Client: A glutamate on one of my target's helices meets an arginine from my 71-residue minibinder. The target is 5-carboxymethyl-2-hydroxymuconate isomerase from Acinetobacter.

Target sequence: MPHVQVEYSANIQSLDKIGLLKQINQALITTGLVQAQDVKTRITANLDYVIGLGDTSQGYIHVQLSILSGRNETEKALLQDQVLIALQEFQAAAPQKLQVQLSSELIEMSKQFYRKAVVEIA

Starting binder sequence: QPPLSPEDRRRRRFIRALLRRIIAALRQGNDAKALARVYYAARNYMKEEGINPDDFEDELREVARLLKESQ

Modelled complex:
């Protein structure tokens, strides 16, 4: 039951946020290790941030991928590699050159304490 | 042949990247059983999405060769 949180420094202008989220989901789905209907991905712009000691020539996009436990190290590495390749294809603009640092971390959620339900609303 | 949509190009990039990672991991002697499962899942994804596996002939042939050698 993958939950994906993306955050980025707001100096990355005109980021195609929905496009990036779709790219991440598609990259994950391609592995066959997650189901399309289970992936939930969200993104937040960080208006207040500091990189290093205030380097304004840099930005960041960071992903936190939360998945249920039970996958081995090879499977987790493949998921993380796919997230990173999707991040490298982000579309954005900047008024000057910007070096964007891309990162992804994986968090395992306990199968024992995870709960999910589906409710239909009208 | 009509030009690929942006979505089609993106899906092909992800498939190729995944296959190349499987190849690299197999060459390093990593978990061939898990890599085989991911490989077959990727082939099924291509079938379900109508993506022609011939577009990845080189990668698919190399994965198959490496998986056979791992047996």
């Amino acid at each position: 039951m993958p939950h994906v949180q993306v955050e980025y420094s707001a100096n990355i202008q005109s980021l195609d946020k929905i496009g990036l989220l779709k790219q991440i989901n598609q990259a994950l789905i391609t592995t066959g290790l997650v189901q399309a209907q289970d992936v939930k991905t969200r993104i937040t712009a960080n208006l207040d941030y500091v990189i290093g000691l205030g380097d304004t020539s840099q930005g960041y996009i960071h992903v936190q991928l939360s998945i249920l436990s039970g996958r081995n190290e090879t499977e987790k590495a493949l998921l993380q590699d796919q997230v990173l390749i999707a991040l490298q294809e982000f579309q954005a603009a900047a008024p000057q050159k910007l070096q964007v640092q891309l990162s992804s971390e994986l968090i395992e959620m306990s199968k024992q304490f995870y709960r999910k339900a589906v409710v239909e609303i009208a | 042949q009509p030009p690929l949509s942006p979505e089609d190009r993106r899906r092909r990039r992800f498939i190729r990247a995944l296959l190349r990672r499987i190849i690299a991991a197999l060459r390093q002697g990593n978990d061939a059983k898990a890599l085989a499962r991911v490989y077959y899942a990727a082939r099924n994804y291509m079938k379900e999405e109508g993506i022609n596996p011939d577009d990845f002939e080189d990668e698919l042939r190399e994965v198959a060769r490496l998986l056979k050698e791992s047996q």

How do they fit together?

Consultant: Every structure and outcome we discuss is a computed prediction, with no measurement behind it. That pair is target Glu89 and binder Arg13. Along the binder's first helix, Phe14 and Leu18 lie across two target helices, and Arg21 pairs with target Asp81. The binder's loop reaches target Asn72, and its second helix meets target Thr74, Glu75 and Leu78, among others. This design is the current lead until a mutant beats it.

Client: Assume we change binder aspartate 31 to serine. Is binding predicted to drop?

Consultant: Yes, it's predicted to drop sharply. Asp31, in the binder's loop, hydrogen bonds to target Asn72. Serine is shorter and uncharged, so it may fail to hold that link, but the mutant has no reliable modelled placement to confirm this.

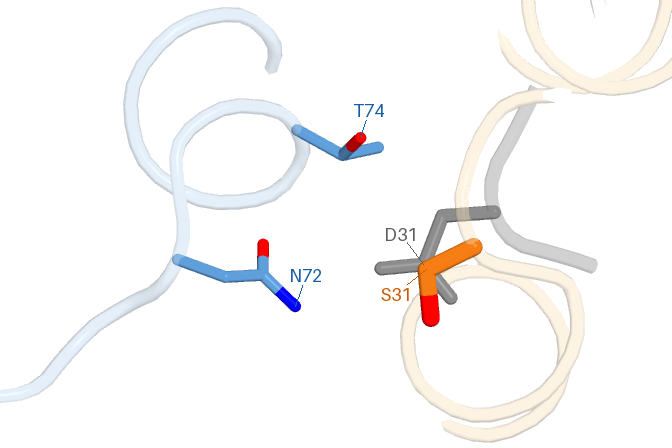
Aspartate 31 to serine, with the old side chain gray, the new one orange, and target Asn72 and Thr74 blue. Throughout, dashed lines are the polar contacts of just the one model drawn; the text follows the consensus of the predictions, so the two can differ.

Client: Would alanine 34 to serine be preferred over the current lead?

Consultant: No, neither is predicted to bind better. On the binder's second helix, alanine rests against target Glu75. Serine instead hydrogen bonds to target Asn72 and touches Thr74, apparently an even trade.

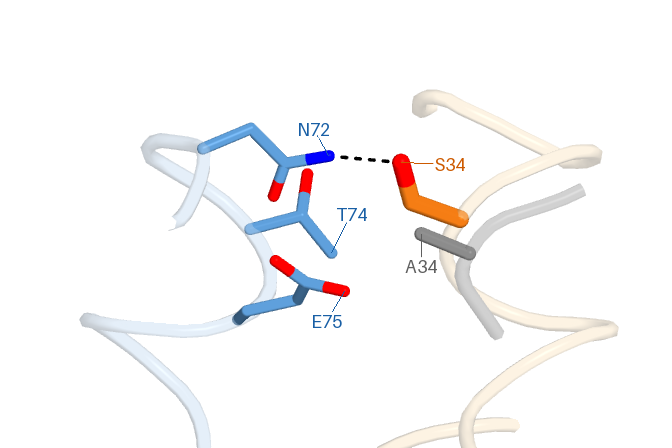
Alanine 34 to serine, with target Asn72, Thr74 and Glu75.

Client: Will tyrosine 45 to leucine let the binder engage more strongly?

Consultant: No, about as strongly, by prediction. This second-helix tyrosine hydrogen bonds to target Gln26 and touches Ile29, whereas leucine touches Thr30. Binder Ala17 also gains contact with target Ile85, which may offset the lost bond.

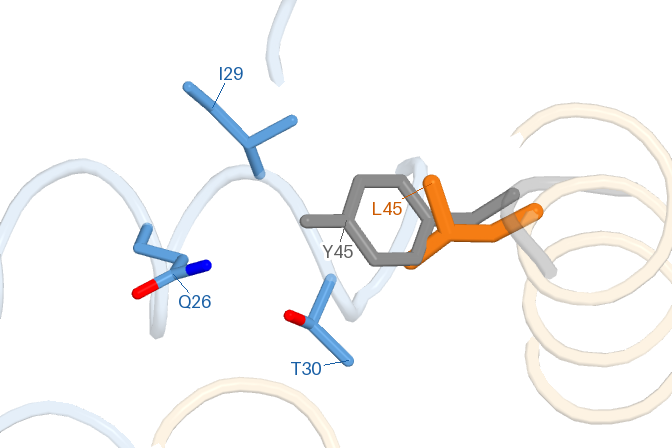
Tyrosine 45 to leucine, with target Gln26, Ile29 and Thr30.

Client: True or false: phenylalanine 14 to leucine would favor binding.

Consultant: False; predicted binding is about the same. Leucine keeps target Gln26, Ala27 and a backbone hydrogen bond to Gln82, but loses Gln23, Ile85 and Ala86, while binder Ala17 picks up target Ile85. The aromatic ring seems dispensable.

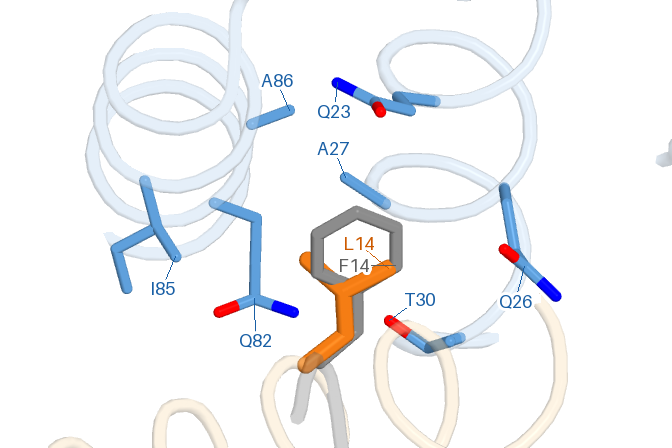
Phenylalanine 14 to leucine, with target Gln23, Gln26, Ala27, Gln82, Ile85 and Ala86.

Client: With leucine 18 to methionine, would the binder hold on more firmly?

Consultant: No, less firmly in the prediction. Both side chains lie against target Thr30, Thr31 and Gln82. Binder Val38 loses target Thr31, while binder Ala34 gains target Thr74. Flexible methionine may fit less snugly, but the contacts don't clearly explain the loss.

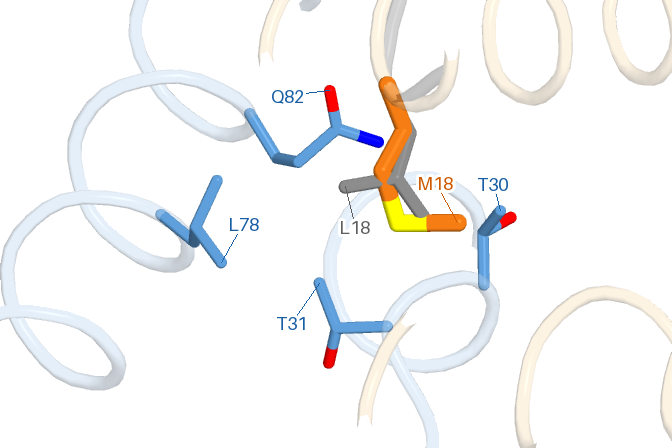
Leucine 18 to methionine, with target Thr30, Thr31, Leu78 and Gln82.

Client: I only have budget for mutants that improve binding. Does phenylalanine 14 to isoleucine qualify?

Consultant: It qualifies; predicted binding rises greatly, and this becomes the current lead. Isoleucine keeps the nonpolar target residues Ala27, Ile85 and Ala86 and leaves the glutamines. Binder Arg10 shifts its packing from target Gln23 to Glu89 and Gln91, and binder Ala17 gains target Ile85. Since leucine brings no gain, I infer that shape matters: isoleucine branches closer to the backbone, which may suit this patch.

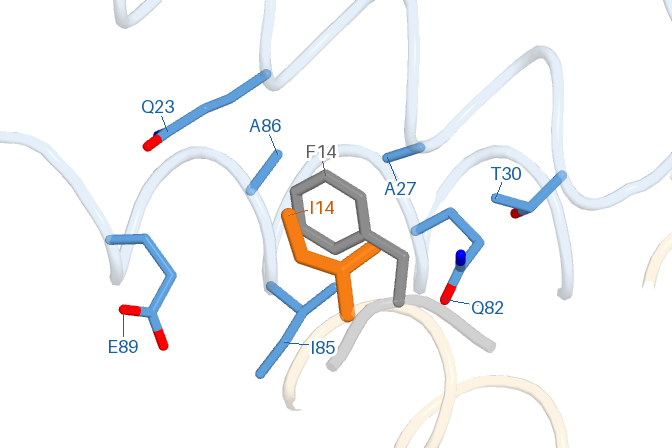
Phenylalanine 14 to isoleucine, with target Gln23, Ala27, Gln82, Ile85 and Ala86.

Client: Suppose we add arginine 10 to alanine. Is binding predicted to drop?

Consultant: No, it's predicted to stay level. This first-helix arginine hydrogen bonds to target Gln23 and lies along Glu89 and Gln91. Alanine still touches Gln23 and Glu89, so the long charged side chain appears to contribute little overall.

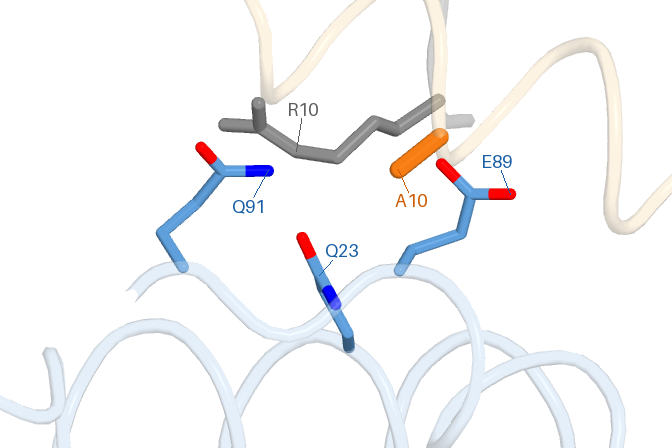
Arginine 10 to alanine, with target Gln23, Glu89 and Gln91.

Client: Would leucine 35 to glutamine be preferred over the current lead?

Consultant: No, the lead is predicted to bind far better. Leucine, on the second helix, sits against target Thr74, while polar glutamine only grazes Thr74 and Leu78. Binder Leu18 loses target Thr31, and binder Ala34 loses target Glu75. A new hydrogen bond from binder Asp31 to target Thr74 apparently cannot replace that packing.

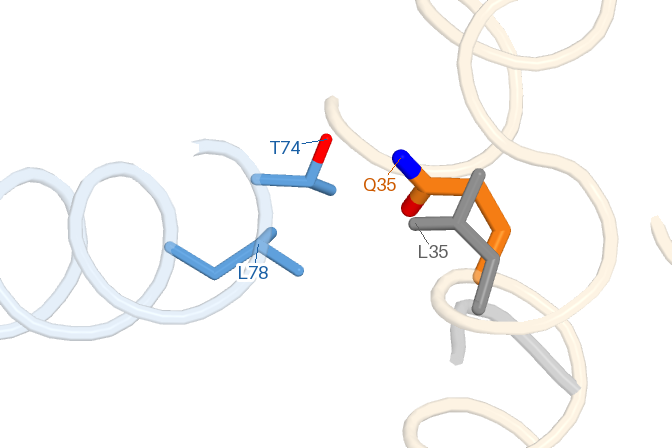
Leucine 35 to glutamine, with target Thr74 and Leu78.

Client: Will alanine 34 to tyrosine make the binder engage more strongly?

Consultant: No, the prediction is much weaker binding. Alanine's methyl group sits against target Glu75, and a large ring may have no room there. That is an inference, since this mutant cannot be placed with confidence.

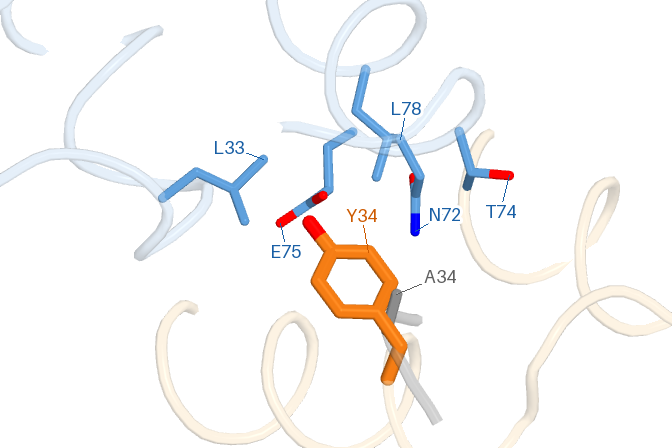
Alanine 34 to tyrosine, with target Leu33, Asn72, Thr74, Glu75 and Leu78.

Client: True or false: arginine 21 to leucine would favor binding.

Consultant: False; it's expected to disfavor binding. Leucine touches target Asp81, Gln82 and Ile85 but cannot make arginine's salt bridge to Asp81. Binder Arg10 also loses target Glu89 and Gln91. The charge pair seems worth more than the added local packing.

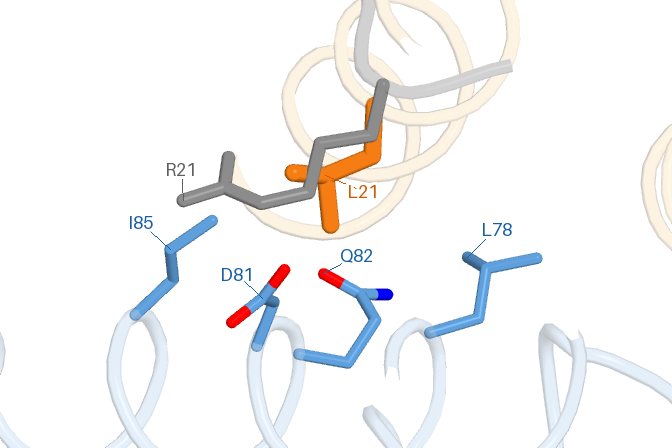
Arginine 21 to leucine, with target Leu78, Asp81, Gln82 and Ile85.

Client: If the current lead, with Ile14, carried tyrosine 45 to leucine, would it hold more firmly?

Consultant: No, less firmly, as modelled. Here tyrosine touches target Ile29 and Thr30, and leucine keeps only Thr30. Contacts gained elsewhere, including binder Leu35 with target Leu78, leave the cause unclear. The same mutation is neutral in the starting design, so its effect depends on the background.

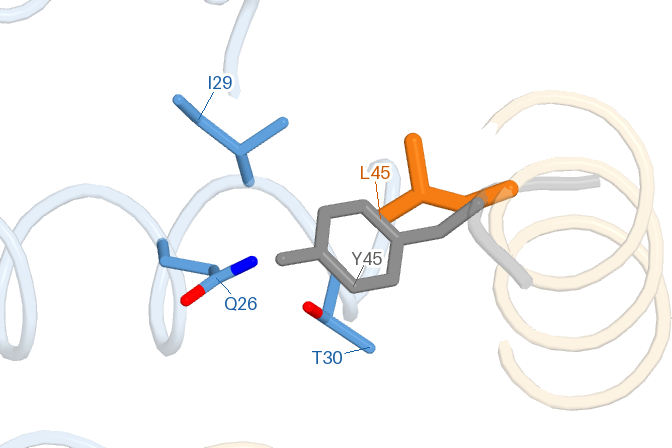
Tyrosine 45 to leucine in the Ile14 binder, with target Gln26, Ile29 and Thr30.

Client: Assume arginine 13 to proline is introduced. Is binding predicted to drop?

Consultant: Yes, it's predicted to drop. Proline still touches target Glu89 but loses the salt bridge, and binder Arg10 loses target Glu89 and Gln91. Lacking a backbone amide hydrogen, proline may also disturb the first helix.

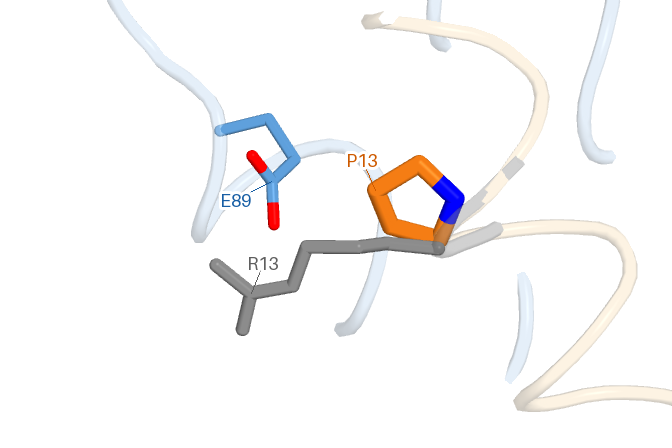
Arginine 13 to proline, with target Glu89.

Client: Would alanine 41 to serine be preferred over the current lead?

Consultant: No, they're predicted to bind about equally. This second-helix alanine only brushes target Thr30, Thr31 and Gly32. Serine adds a hydrogen bond to the Gly32 backbone, which may just repay the cost of taking its hydroxyl out of water.

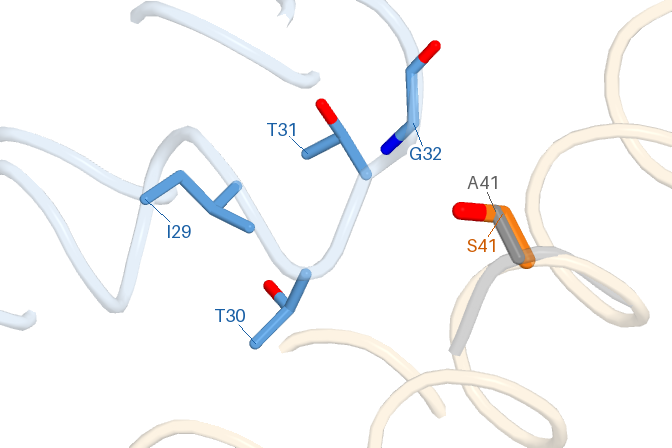
Alanine 41 to serine, with target Ile29, Thr30, Thr31 and Gly32.

Client: Will leucine 35 to lysine let the binder engage more strongly?

Consultant: No, far less strongly, by prediction. No dependable arrangement emerges to show what replaces leucine's contact with target Thr74. Together with the glutamine mutant, this suggests the position needs a nonpolar side chain.

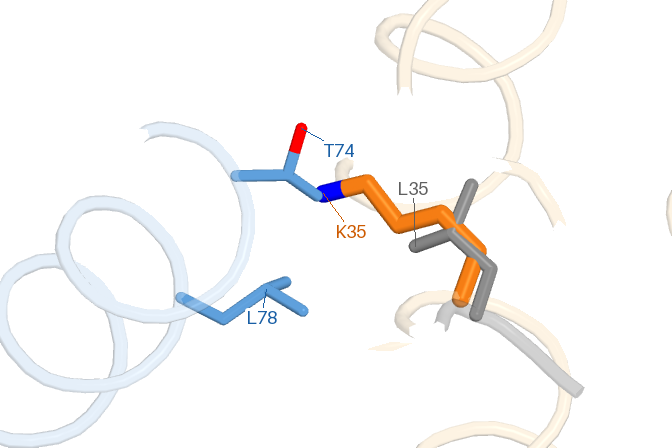
Leucine 35 to lysine, with target Thr74 and Leu78.

Client: True or false: arginine 13 to serine would favor binding.

Consultant: False; computed binding weakens. Serine hydrogen bonds to target Glu89 in place of the salt bridge, and binder Ile14 loses target Ile85. A short, neutral partner seems a poor substitute for a positive charge.

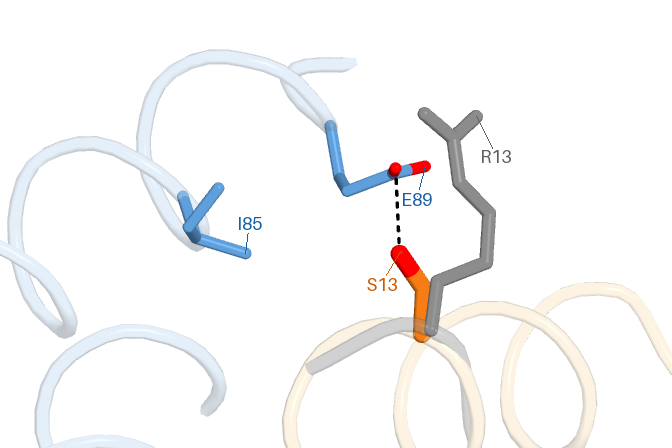
Arginine 13 to serine, with target Ile85 and Glu89.

Client: With arginine 13 to lysine, would the binder hold on more firmly?

Consultant: No, it's predicted to hold about as firmly. Lysine preserves both the packing and the salt bridge with target Glu89. Set beside proline and serine, it points to a long, positive side chain as the requirement.

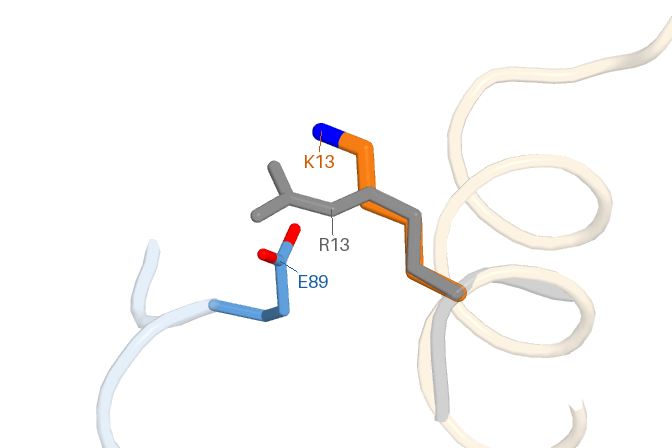
Arginine 13 to lysine, with target Glu89.

Client: Does arginine 10 to phenylalanine qualify for my improvements-only budget?

Consultant: It does; predicted binding goes up, and Phe10 joins Ile14 in the current lead. Arginine's hydrogen bond to target Gln23 and contact with Gln91 give way to a ring lying against Gln23, Gln26, Ala86 and Glu89. Binder Arg13 gains target Ile85 and a hydrogen bond to Gln88, while binder Ile14 trades target Ile85 for Gln26, and binder Tyr45 loses target Ile29. Since alanine is neutral here, the gain plausibly comes from the ring's broad coverage of two target helices.

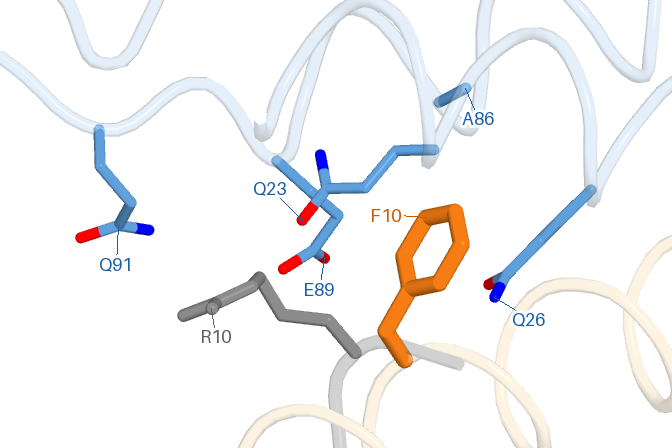
Arginine 10 to phenylalanine, with target Gln23, Gln26, Ala86, Glu89 and Gln91.

Client: Suppose we then change isoleucine 14 to asparagine. Is binding predicted to drop?

Consultant: Yes, it's predicted to drop steeply. Isoleucine now lies against target Gln26, Ala27 and Thr30. Asparagine keeps Ala27 and adds hydrogen bonds to Thr30 and Gln82, while binder Phe10 loses target Gln26. Burying a polar amide probably costs more than those bonds return.

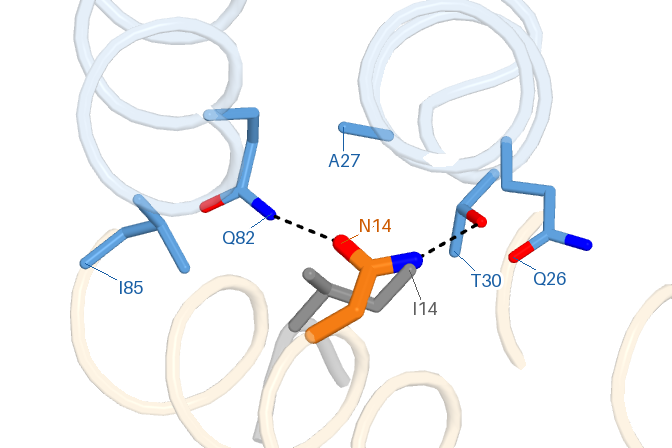
Isoleucine 14 to asparagine, with target Gln26, Ala27, Thr30, Gln82 and Ile85.

Client: Would alanine 34 to serine be preferred on this background?

Consultant: No, neither version is predicted to bind better. Serine keeps alanine's contact with target Glu75 and adds hydrogen bonds to Asn72 and Glu75. These may simply replace bonds to water, and alanine stays.

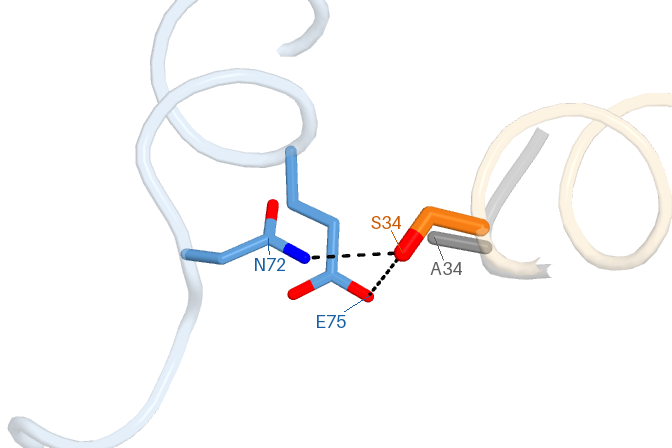
Alanine 34 to serine in the Phe10 and Ile14 binder, with target Asn72 and Glu75.

Client: Which design is best overall?

Consultant: The one carrying phenylalanine 14 to isoleucine and arginine 10 to phenylalanine. It is predicted to bind far better than the start, with a confidently modelled interface.

Final sequence: QPPLSPEDRFRRRIIRALLRRIIAALRQGNDAKALARVYYAARNYMKEEGINPDDFEDELREVARLLKESQ

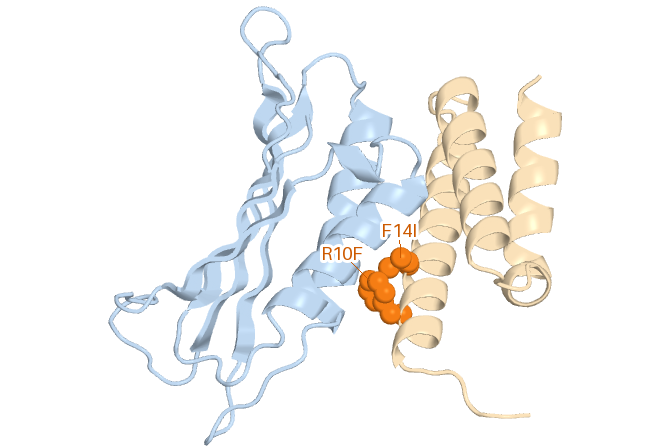
The final complex, with the target pale blue, the binder pale orange, and the changed binder side chains Phe10 and Ile14 as orange spheres.

Client: So what does this target want from a binder?

Consultant: The predictions favor well-shaped nonpolar side chains along the binder's first helix: phenylalanine at 10 spanning two target helices, isoleucine at 14 over target Ala27, and leucine at 18 against target Thr30 and Thr31. Beside these they favor positive charges, with arginine or lysine at 13 for target Glu89 and arginine at 21 for target Asp81.

Further along the binder, they favor Asp31 facing target Asn72, a small residue at 34, leucine at 35 against target Thr74 and, once Ile14 is present, tyrosine over leucine at 45. Binder Arg37 pairs with target Glu75, and binder Val38 touches target Thr31, Leu33 and Leu78, though no mutant tests either.

The predictions argue against polar side chains at binder positions 14 and 35, bulk at 34, serine at 31, methionine at 18, and losing the charge at 13 or 21. Extra hydrogen bonds alone bring no predicted gain in these mutants.